# Exploring a minibinder for an Exiguobacterium SRPBCC family protein

The binder covers a surface where strands bearing aromatic side chains, methionines and an aspartate meet neighbouring helices and loops. This surface belongs to an SRPBCC family protein from Exiguobacterium, and the binder is a helical miniprotein of 66 residues. All structures and binding outcomes here are computed rather than measured.

Target sequence: MGAVKSHVEGNTLVVERSFRASRELVFEAFSSPTHLESWWGPAGWKTEVRTFAFEPGGTWHYKMTCVDKNQGDYYGMESWGKSTFVEITPHRKIVYTDAFSDADGNINSDFPVMTITNEFLDIPHGTLLVSRSEFSDVESLEKVVETGAVEGFASQLERLDAIVSR

Starting binder: MKREELEAFAKKYGLEPKLAFLEAAKAVMGDRFDSVLKRSSGKAAKRYAKRAVLYLSRRFGIFPPR

Backbone model:
């Protein structure tokens, strides 16, 4: 089992995790709406994909709903996101933006758009995922990491691992 | 908005457990965060603050405090 490792490159948070699954299987977890609905999002939230076009220029519009009564005022709350795929190299690399949106797919410009690059590398007996998230400045990166962002991403990747490890 | 102003906002609306998340949201969203909070009041300000924290949760899988 791979443990999550992280470091910072300028304004970019780099998160790495190994998987005992083929590069193709790990890549498929990011390229299939059925898989994304199984692992994407905070614990206690249910992800539903509205639209999904896995191609450069294509979009992914999704809703997350809190289904955990133990999260207080968030229970029943909905949040919409919209991602645009910028670059796709099959089984090797996905570059996409992620933005806050409404239910109709309109981007909410009050919230920043982030660019994420996921790379899938062969290693002995598995795959190394290298995920780079670009922030606007070092302060925003540091503040987000201080809230537990690496641990939160690691939690999502544990659920991904369960999918690809059977 | 200064740190002390954000702390006072959190106390006023019962958001003290989320203060670190509010600071992160302010850092990520910049002047827009301050502008929206200053022109909102009561329940609207609280709702906006909760949505700003949720923006962080959506991207990184962070579990917000109760």
């Amino acid at each position: 089992m791979g443990a999550v490792k992280s470091h910072v490159e300028g304004n970019t948070l780099v998160v790495e995790r190994s998987f005992r699954a083929s590069r193709e299987l790990v890549f498929e977890a990011f390229s299939s709406p059925t898989h994304l609905e199984s692992w994407w999002g905070p614990a206690g939230w249910k992800t539903e994909v509205r639209t999904f076009a896995f191609e450069p220029g294509g979009t992914w519009h999704y809703k997350m709903t809190c289904v955990d009564k133990n999260q207080g005022d968030y229970y029943g709350m909905e949040s919409w996101g919209k991602s645009t795929f910028v670059e796709i190299t099959p089984h090797r690399k996905i570059v996409y933006t992620d933005a806050f949106s409404d239910a109709d797919g309109n981007i909410n410009s009050d919230f920043p758009v982030m660019t994420i690059t996921n790379e899938f590398l062969d290693i002995p007996h598995g795959t190394l995922l290298v995920s780079r998230s670009e922030f606007s400045d070092v302060e925003s990166l540091e503040k987000v990491v201080e809230t537990g962002a690496v641990e939160g991403f690691a939690s999502q990747l544990e659920r991904l691992d369960a999918i690809v490890s059977r | 908005m200064k740190r002390e102003e954000l702390e006072a906002f959190a106390k006023k609306y019962g958001l003290e457990p989320k203060l670190a998340f509010l600071e992160a949201a302010k850092a990520v969203m910049g002047d827009r965060f301050d502008s929206v909070l200053k022109r909102s009041s009561g329940k609207a300000a609280k709702r906006y603050a909760k949505r700003a924290v949720l923006y962080l949760s959506r991207r990184f899988g962070i579990f917000p405090p109760r």

Each round makes substitutions in the reference, the best binder so far, and is compared with it.

## Round 1: lysine 18 to valine, phenylalanine 60 to serine

Q: Binder Lys18 rests on target Tyr74, and Phe60 on the target's Met114, Phe135, Val144 and Ala149. What do smaller side chains do?

A: Predicted affinity is lower, so the reference stays. No reliable pose emerges, leaving lost packing as only a possible cause.

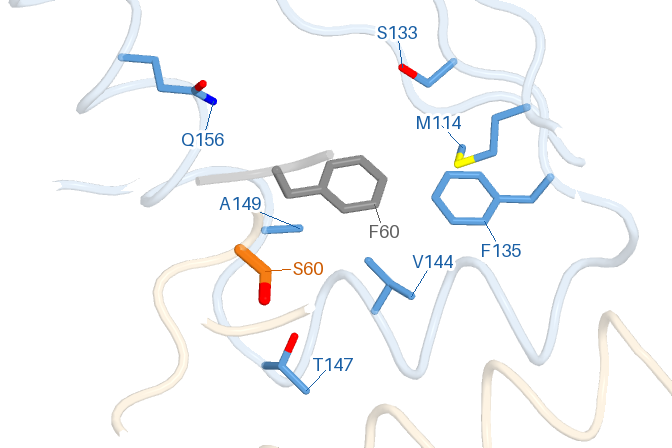
Phenylalanine 60 to serine, overlaid on the earlier pose, with the old side chain gray, the new one orange and target residues, including Met114 and Phe135, blue. Throughout, dashed lines are the polar contacts of just the one model drawn; a bond that most other predictions lack is treated as absent in the text.

## Round 2: methionine 29 to arginine, arginine 58 to glutamate

Q: Binder Met29 touches target Phe111 and Pro112. Binder Arg58 lies against target Tyr62, Met64 and Phe100 and pairs with Asp98. How do new charges fare?

A: The modelled interaction gets much weaker, and the pair is dropped. The pose is uncertain, but glutamate may repel target Asp98.

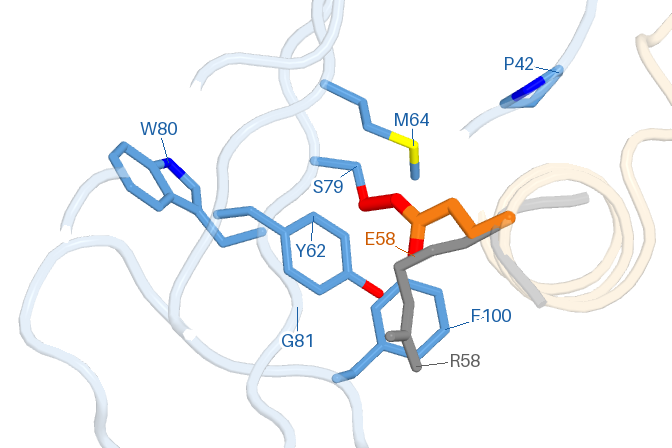
Arginine 58 to glutamate, with target Tyr62, Met64 and Phe100.

## Round 3: phenylalanine 21 to lysine, methionine 29 to proline

Q: In the binder's second helix, Phe21 meets target Thr147, and Met29 meets target Phe111 and Pro112. What happens when both change?

A: Predicted affinity is far lower, and neither is kept. The binder cannot be placed reliably; proline, lacking a backbone amide hydrogen, may disrupt the helix.

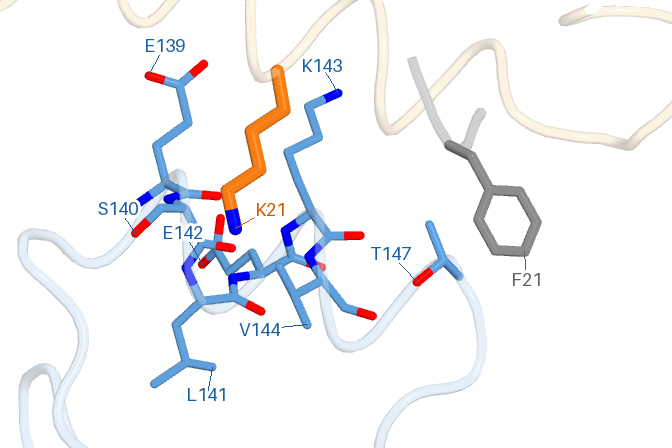
Phenylalanine 21 to lysine, overlaid on the earlier pose, with target Lys143 and Thr147.

## Round 4: leucine 54 to proline, phenylalanine 60 to leucine

Q: In the binder's fourth helix, Leu54 touches target Trp45, Met77 and Ser79, while Phe60 sits by target Phe135. What follows from replacing them?

A: The modelled interaction gets weaker, leaving the reference in place. Proline could distort this helix too, though no dependable pose shows it.

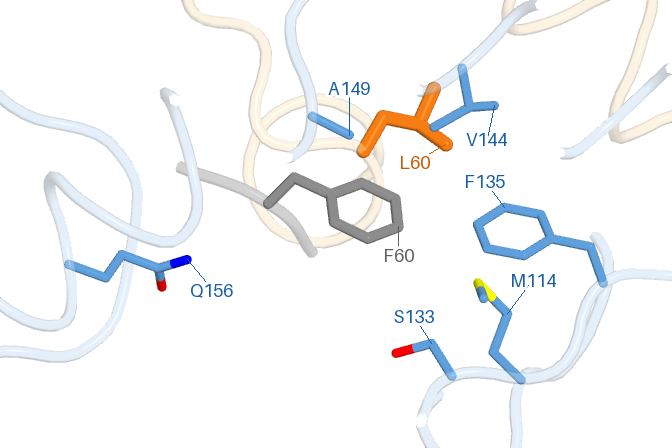
Phenylalanine 60 to leucine, with target Met114, Phe135 and Val144.

## Round 5: methionine 29 to alanine, isoleucine 62 to glutamate

Q: Binder Met29 covers target Phe111 and Pro112, and Ile62, in a binder loop, covers target Thr147, Gly148 and Ala149. Does this pair shift the prediction?

A: Predicted affinity is about the same, and the reference stands. Ala29 only grazes the target, while Glu62 settles on target Gly152. A new salt bridge from binder Lys46 to target Asp73 may offset lost packing.

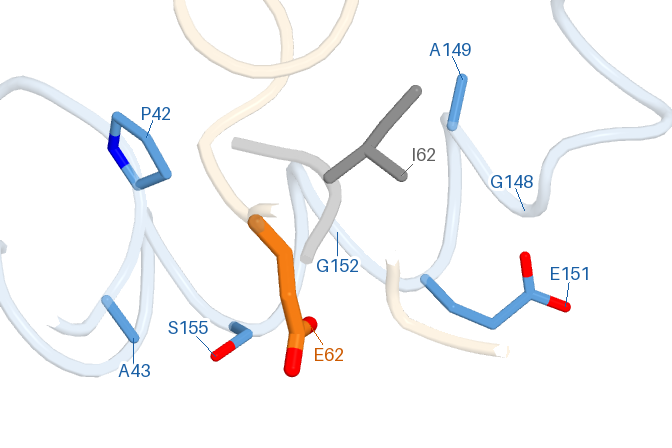
Isoleucine 62 to glutamate, with target Gly148, Ala149 and Gly152.

## Round 6: glycine 61 to serine, isoleucine 62 to proline

Q: Binder Gly61 brushes the target around Pro42 and Gly152, while Ile62 lies along target Thr147 to Ala149. What does a stiffer loop do?

A: The modelled interaction is essentially unchanged, so neither is adopted. Both new residues make only glancing contact, suggesting that this loop tolerates variety.

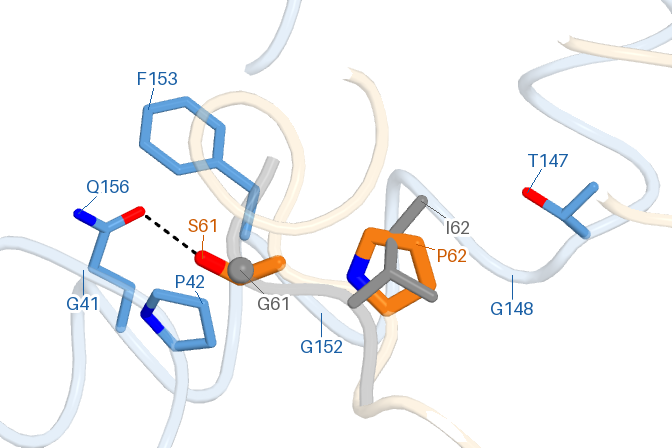
Glycine 61 to serine and isoleucine 62 to proline, with target Pro42 and Gly152.

## Round 7: alanine 52 to leucine, leucine 54 to phenylalanine, arginine 66 to isoleucine

Q: Binder Ala52 skims target Phe111, Leu54 sits by target Trp45, and Arg66 hydrogen-bonds to the target's Asn70 backbone. How does more nonpolar surface fare?

A: It is expected to reduce affinity and is discarded. Leu52 presses on target Phe111 and Phe54 adds target Tyr74, but Ile66 loses its hold. Perhaps the added packing cannot repay that loss.

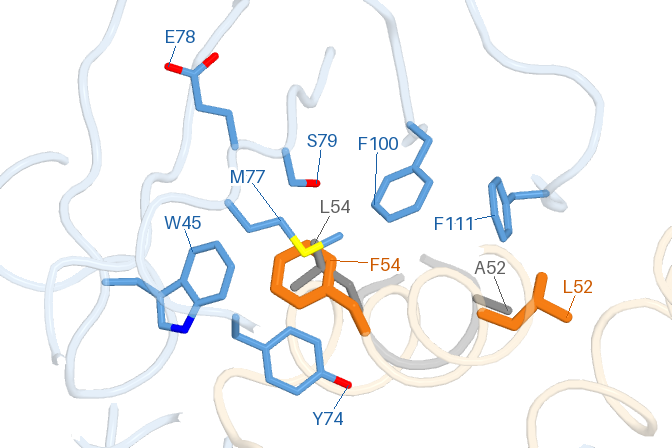
Alanine 52 to leucine and leucine 54 to phenylalanine, with target Trp45, Tyr74 and Phe111.

## Round 8: alanine 24 to glutamine, arginine 66 to leucine

Q: Binder Ala24 faces target Lys143 and Val144, and Arg66 bonds to target Asn70. What comes of these substitutions?

A: Predicted affinity is lower, and the reference holds. Gln24 hydrogen-bonds to target Thr147, and Leu66 touches target Asn70 and Gln71. Lost bonds from binder positions 58 and 66 to the target backbone may outweigh this.

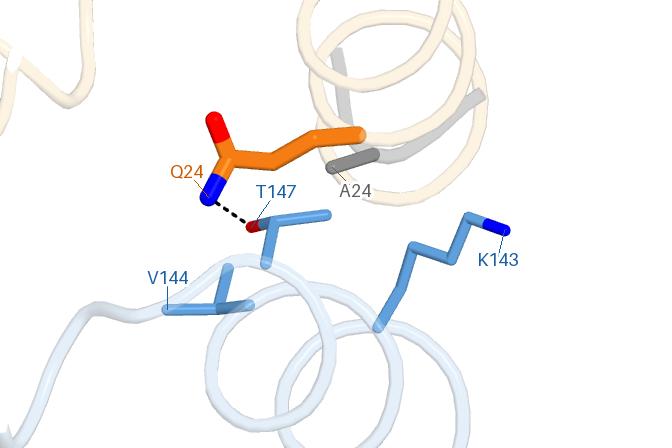
Alanine 24 to glutamine, with target Lys143, Val144 and Thr147.

## Round 9: arginine 58 to glutamine, isoleucine 62 to phenylalanine

Q: Binder Arg58 contacts target Tyr62, Met64 and Phe100 and forms a salt bridge with Asp98. Binder Ile62 covers target Thr147 to Ala149. What do an amide and a ring do?

A: The modelled interaction gets stronger, making this the new reference. Gln58 gives up the salt bridge but keeps the packing and hydrogen-bonds to target Ser79 and the Trp80 backbone. Binder Phe62 retains isoleucine's partners, and Arg32 pairs with target Asp110. A neutral amide may suit the strands' polar groups, though either substitution could be responsible.

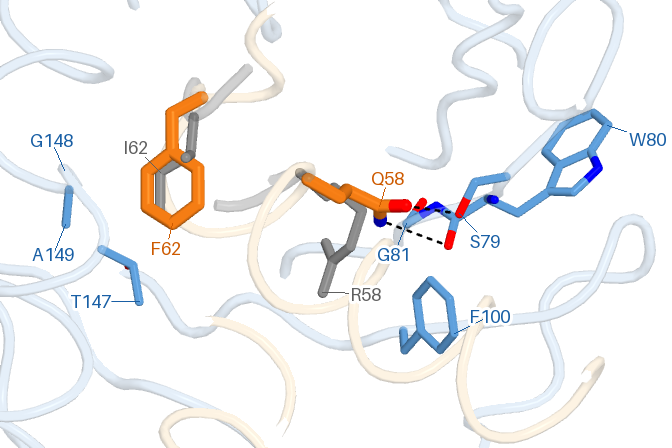
Arginine 58 to glutamine and isoleucine 62 to phenylalanine, with target Ser79, Trp80 and Thr147.

## Round 10: lysine 50 to tryptophan, alanine 52 to tryptophan

Q: Binder Lys50 pairs with target Asp73 and contacts Tyr74, while binder Ala52 just reaches target Phe111. How are two large rings received?

A: Predicted affinity is much lower, and both are set aside. Crowding is plausible, but there is no trustworthy pose to inspect.

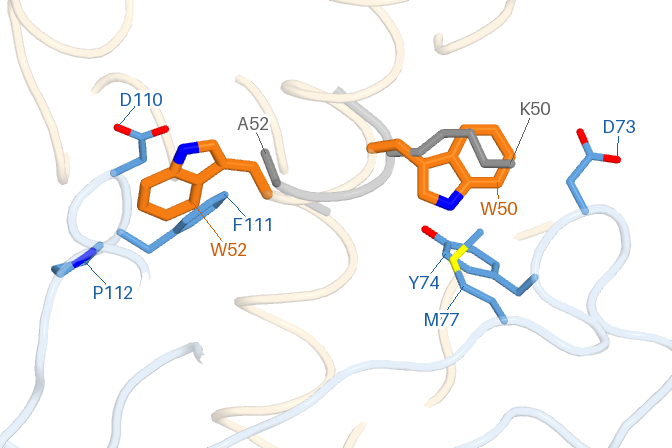
Lysine 50 and alanine 52 to tryptophan, with target Asp73, Tyr74 and Phe111.

## Round 11: glutamine 58 to histidine, arginine 59 to tyrosine

Q: Binder Gln58 bonds to target Ser79 and Trp80, and Arg59 leans on target Met114. What if both become aromatic?

A: The modelled interaction gets weaker, so the reference remains. His58 hydrogen-bonds to target Tyr62, and Tyr59 to target Ser133. These may not make up for losing glutamine's bonds and binder Arg32's salt bridge.

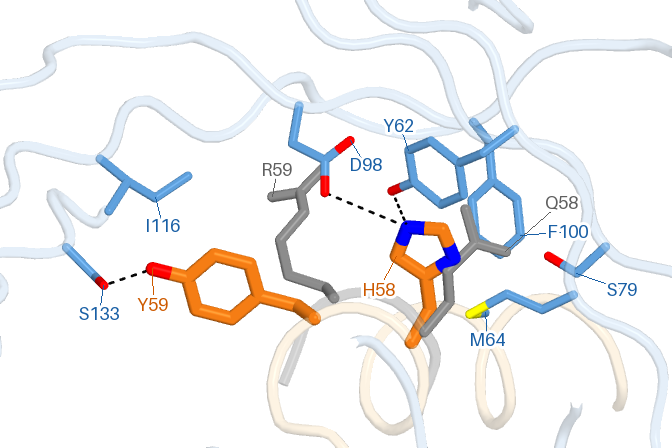
Glutamine 58 to histidine and arginine 59 to tyrosine, with target Tyr62, Ser79 and Ser133.

## Round 12: lysine 50 to valine, phenylalanine 60 to threonine

Q: Binder Lys50 engages target Asp73 and Tyr74, and Phe60 touches target Met114, Phe135, Val144 and Ala149. What do short, branched replacements do?

A: Predicted affinity is higher, and both carry forward. Val50 rests on target Met77, a nonpolar match, while Thr60 keeps only the packing against target Ala149. With so much contact given up, the interface does not readily explain the gain.

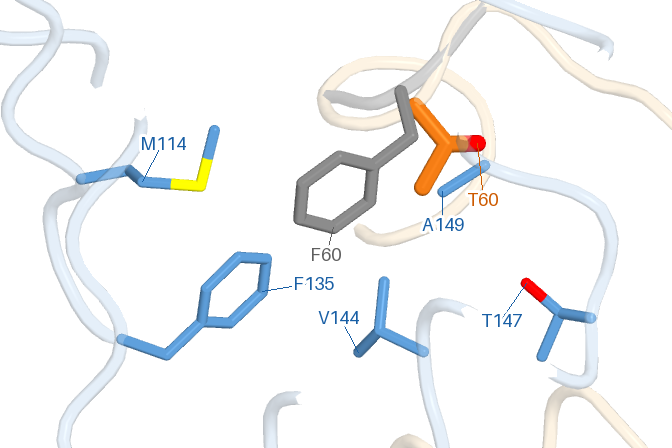
Phenylalanine 60 to threonine, with target Met114, Phe135 and Ala149.

## Round 13: alanine 27 to tryptophan, tyrosine 55 to asparagine, glutamine 58 to isoleucine

Q: Binder Ala27 meets target Ser140 and Lys143, Tyr55 nestles among target Phe100, Phe111 and Pro112, and Gln58 bonds to the target's strands. How does this trio fare?

A: It is expected to reduce affinity sharply and is dropped. The pose is unresolved, though losing tyrosine's ring and glutamine's amide could both matter.

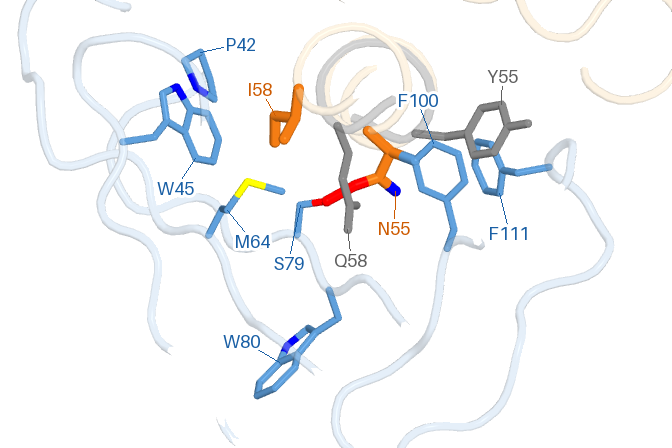
Tyrosine 55 to asparagine and glutamine 58 to isoleucine, with target Ser79, Phe100 and Phe111.

## Round 14: alanine 20 to glycine, arginine 32 to isoleucine, tyrosine 55 to phenylalanine

Q: Binder Ala20 grazes target Thr147, Arg32 pairs with target Asp110, and Tyr55 hydrogen-bonds to the target's Pro112 backbone. What is the combined effect?

A: The modelled interaction gets far weaker, and none is retained. No clear pose results. The missing hydroxyl, the lost charge or a helix loosened by glycine might each contribute.

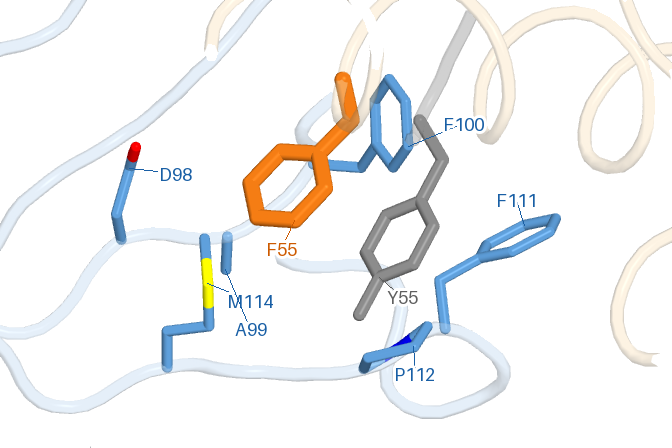
Tyrosine 55 to phenylalanine, with target Phe100, Phe111 and Pro112.

## Round 15: arginine 59 to methionine, threonine 60 to glutamine

Q: Binder Arg59 now pairs with target Asp98 and hydrogen-bonds to target Tyr62, while Thr60 touches target Ala149. What happens on replacing them?

A: Predicted affinity is far lower, so the reference stays. Gln60 still touches target Ala149. Met59 lies against target Asp98 without balancing its charge, a likely cost.

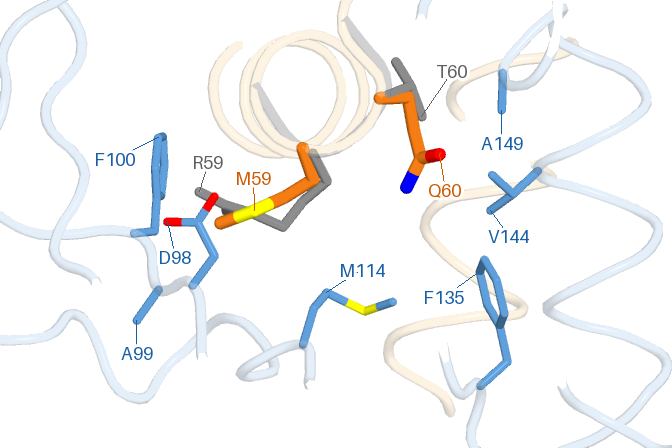
Arginine 59 to methionine and threonine 60 to glutamine, with target Asp98, Met114 and Ala149.

## Round 16: valine 28 to alanine, methionine 29 to isoleucine, phenylalanine 63 to tyrosine

Q: Binder Val28 touches target Pro112, Met29 touches target Phe111, and Phe63 spans target Pro42, Trp45, Gln71 and Tyr74. How do related side chains compare?

A: The modelled interaction gets weaker, and they are left behind. Ile29 takes over the contact with target Pro112, but Tyr63 leaves target Pro42 and Trp45. That, or binder Arg32's lost salt bridge, may explain the decline.

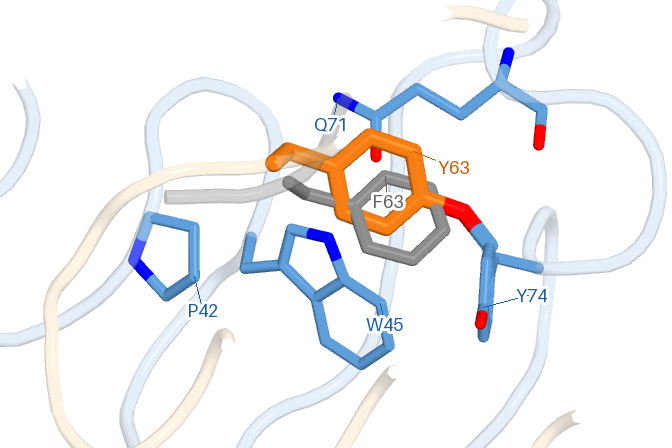
Phenylalanine 63 to tyrosine, with target Pro42, Trp45, Gln71 and Tyr74.

## Round 17: valine 36 to isoleucine, arginine 51 to lysine, serine 57 to alanine

Q: Binder Val36 has no lasting target contact, Arg51 rests on target Phe100, and Ser57 skims target Pro42. What do these substitutions bring?

A: They are expected to enhance affinity and join the reference. Ile36 reaches target Asp110, Lys51 adds target Phe111, and Ala57 still makes little contact. Broader packing and alanine's preference for helices may both help.

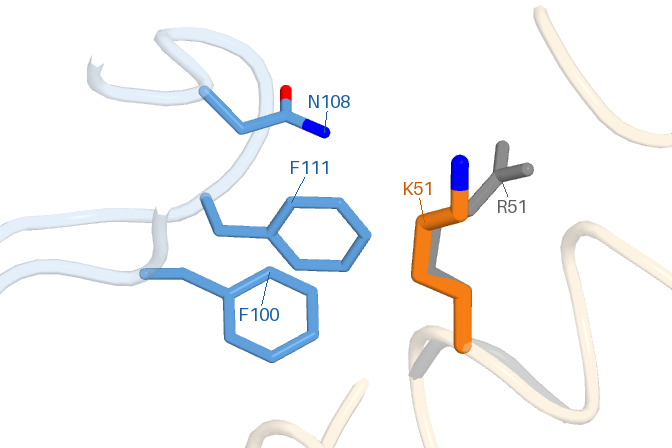
Arginine 51 to lysine, with target Phe100, Asn108 and Phe111.

## Round 18: lysine 18 to glutamate, leucine 19 to aspartate

Q: Binder Lys18 lies on target Tyr74, while Leu19 has no steady partner on the target. What do two acids do here?

A: Predicted affinity is much lower, and the reference is kept. Neither acid holds a target contact, and binder Phe63 loses some of its own. Repulsion from target Asp73 or a destabilized binder helix are possible reasons.

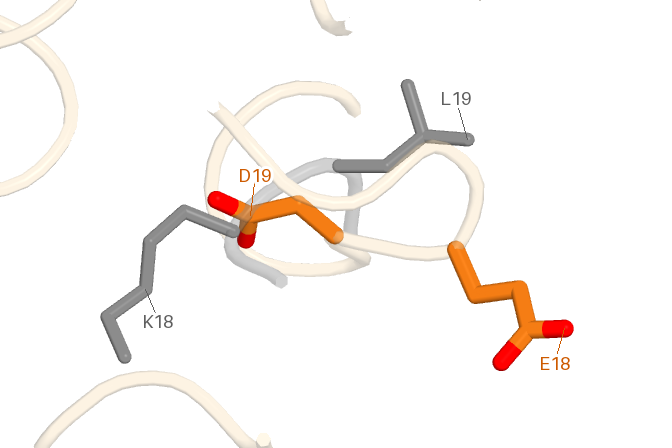
Lysine 18 to glutamate and leucine 19 to aspartate, with the old binder overlaid on the new pose and no target residue near enough to draw.

## What this target wants

The best design comes from round 17 and also carries the substitutions of rounds 9 and 12. Its predicted affinity is far higher than the starting binder's.

Final binder: MKREELEAFAKKYGLEPKLAFLEAAKAVMGDRFDSILKRSSGKAAKRYAVKAVLYLAQRTGFFPPR

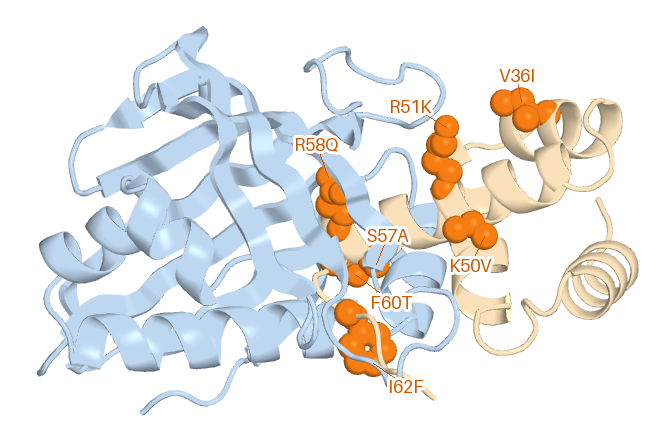
The final complex, with the target pale blue, the binder pale orange and side chains that differ from the start as orange spheres.

Substitutions always come in groups here, so individual preferences are inferences. The predictions favor an interface centred on the binder's fourth helix, combining packing with polar bonds: tyrosine at 55 among target Phe100, Phe111 and Pro112, glutamine at 58 for target Ser79 and Trp80, and arginine at 59 for target Asp98.

Around these, they favor compact valine at 50 and threonine at 60, lysine at 51, leucine at 54, and alanine at 52 and 57. Phenylalanines at 62 and 63 extend the packing, while binder Arg32 and Ile36 meet target Asp110.

They disfavor designs with proline inside helices, paired tryptophans at 50 and 52, acids at 18 and 19 or at 58, and nonpolar replacements at 55, 58 or 59.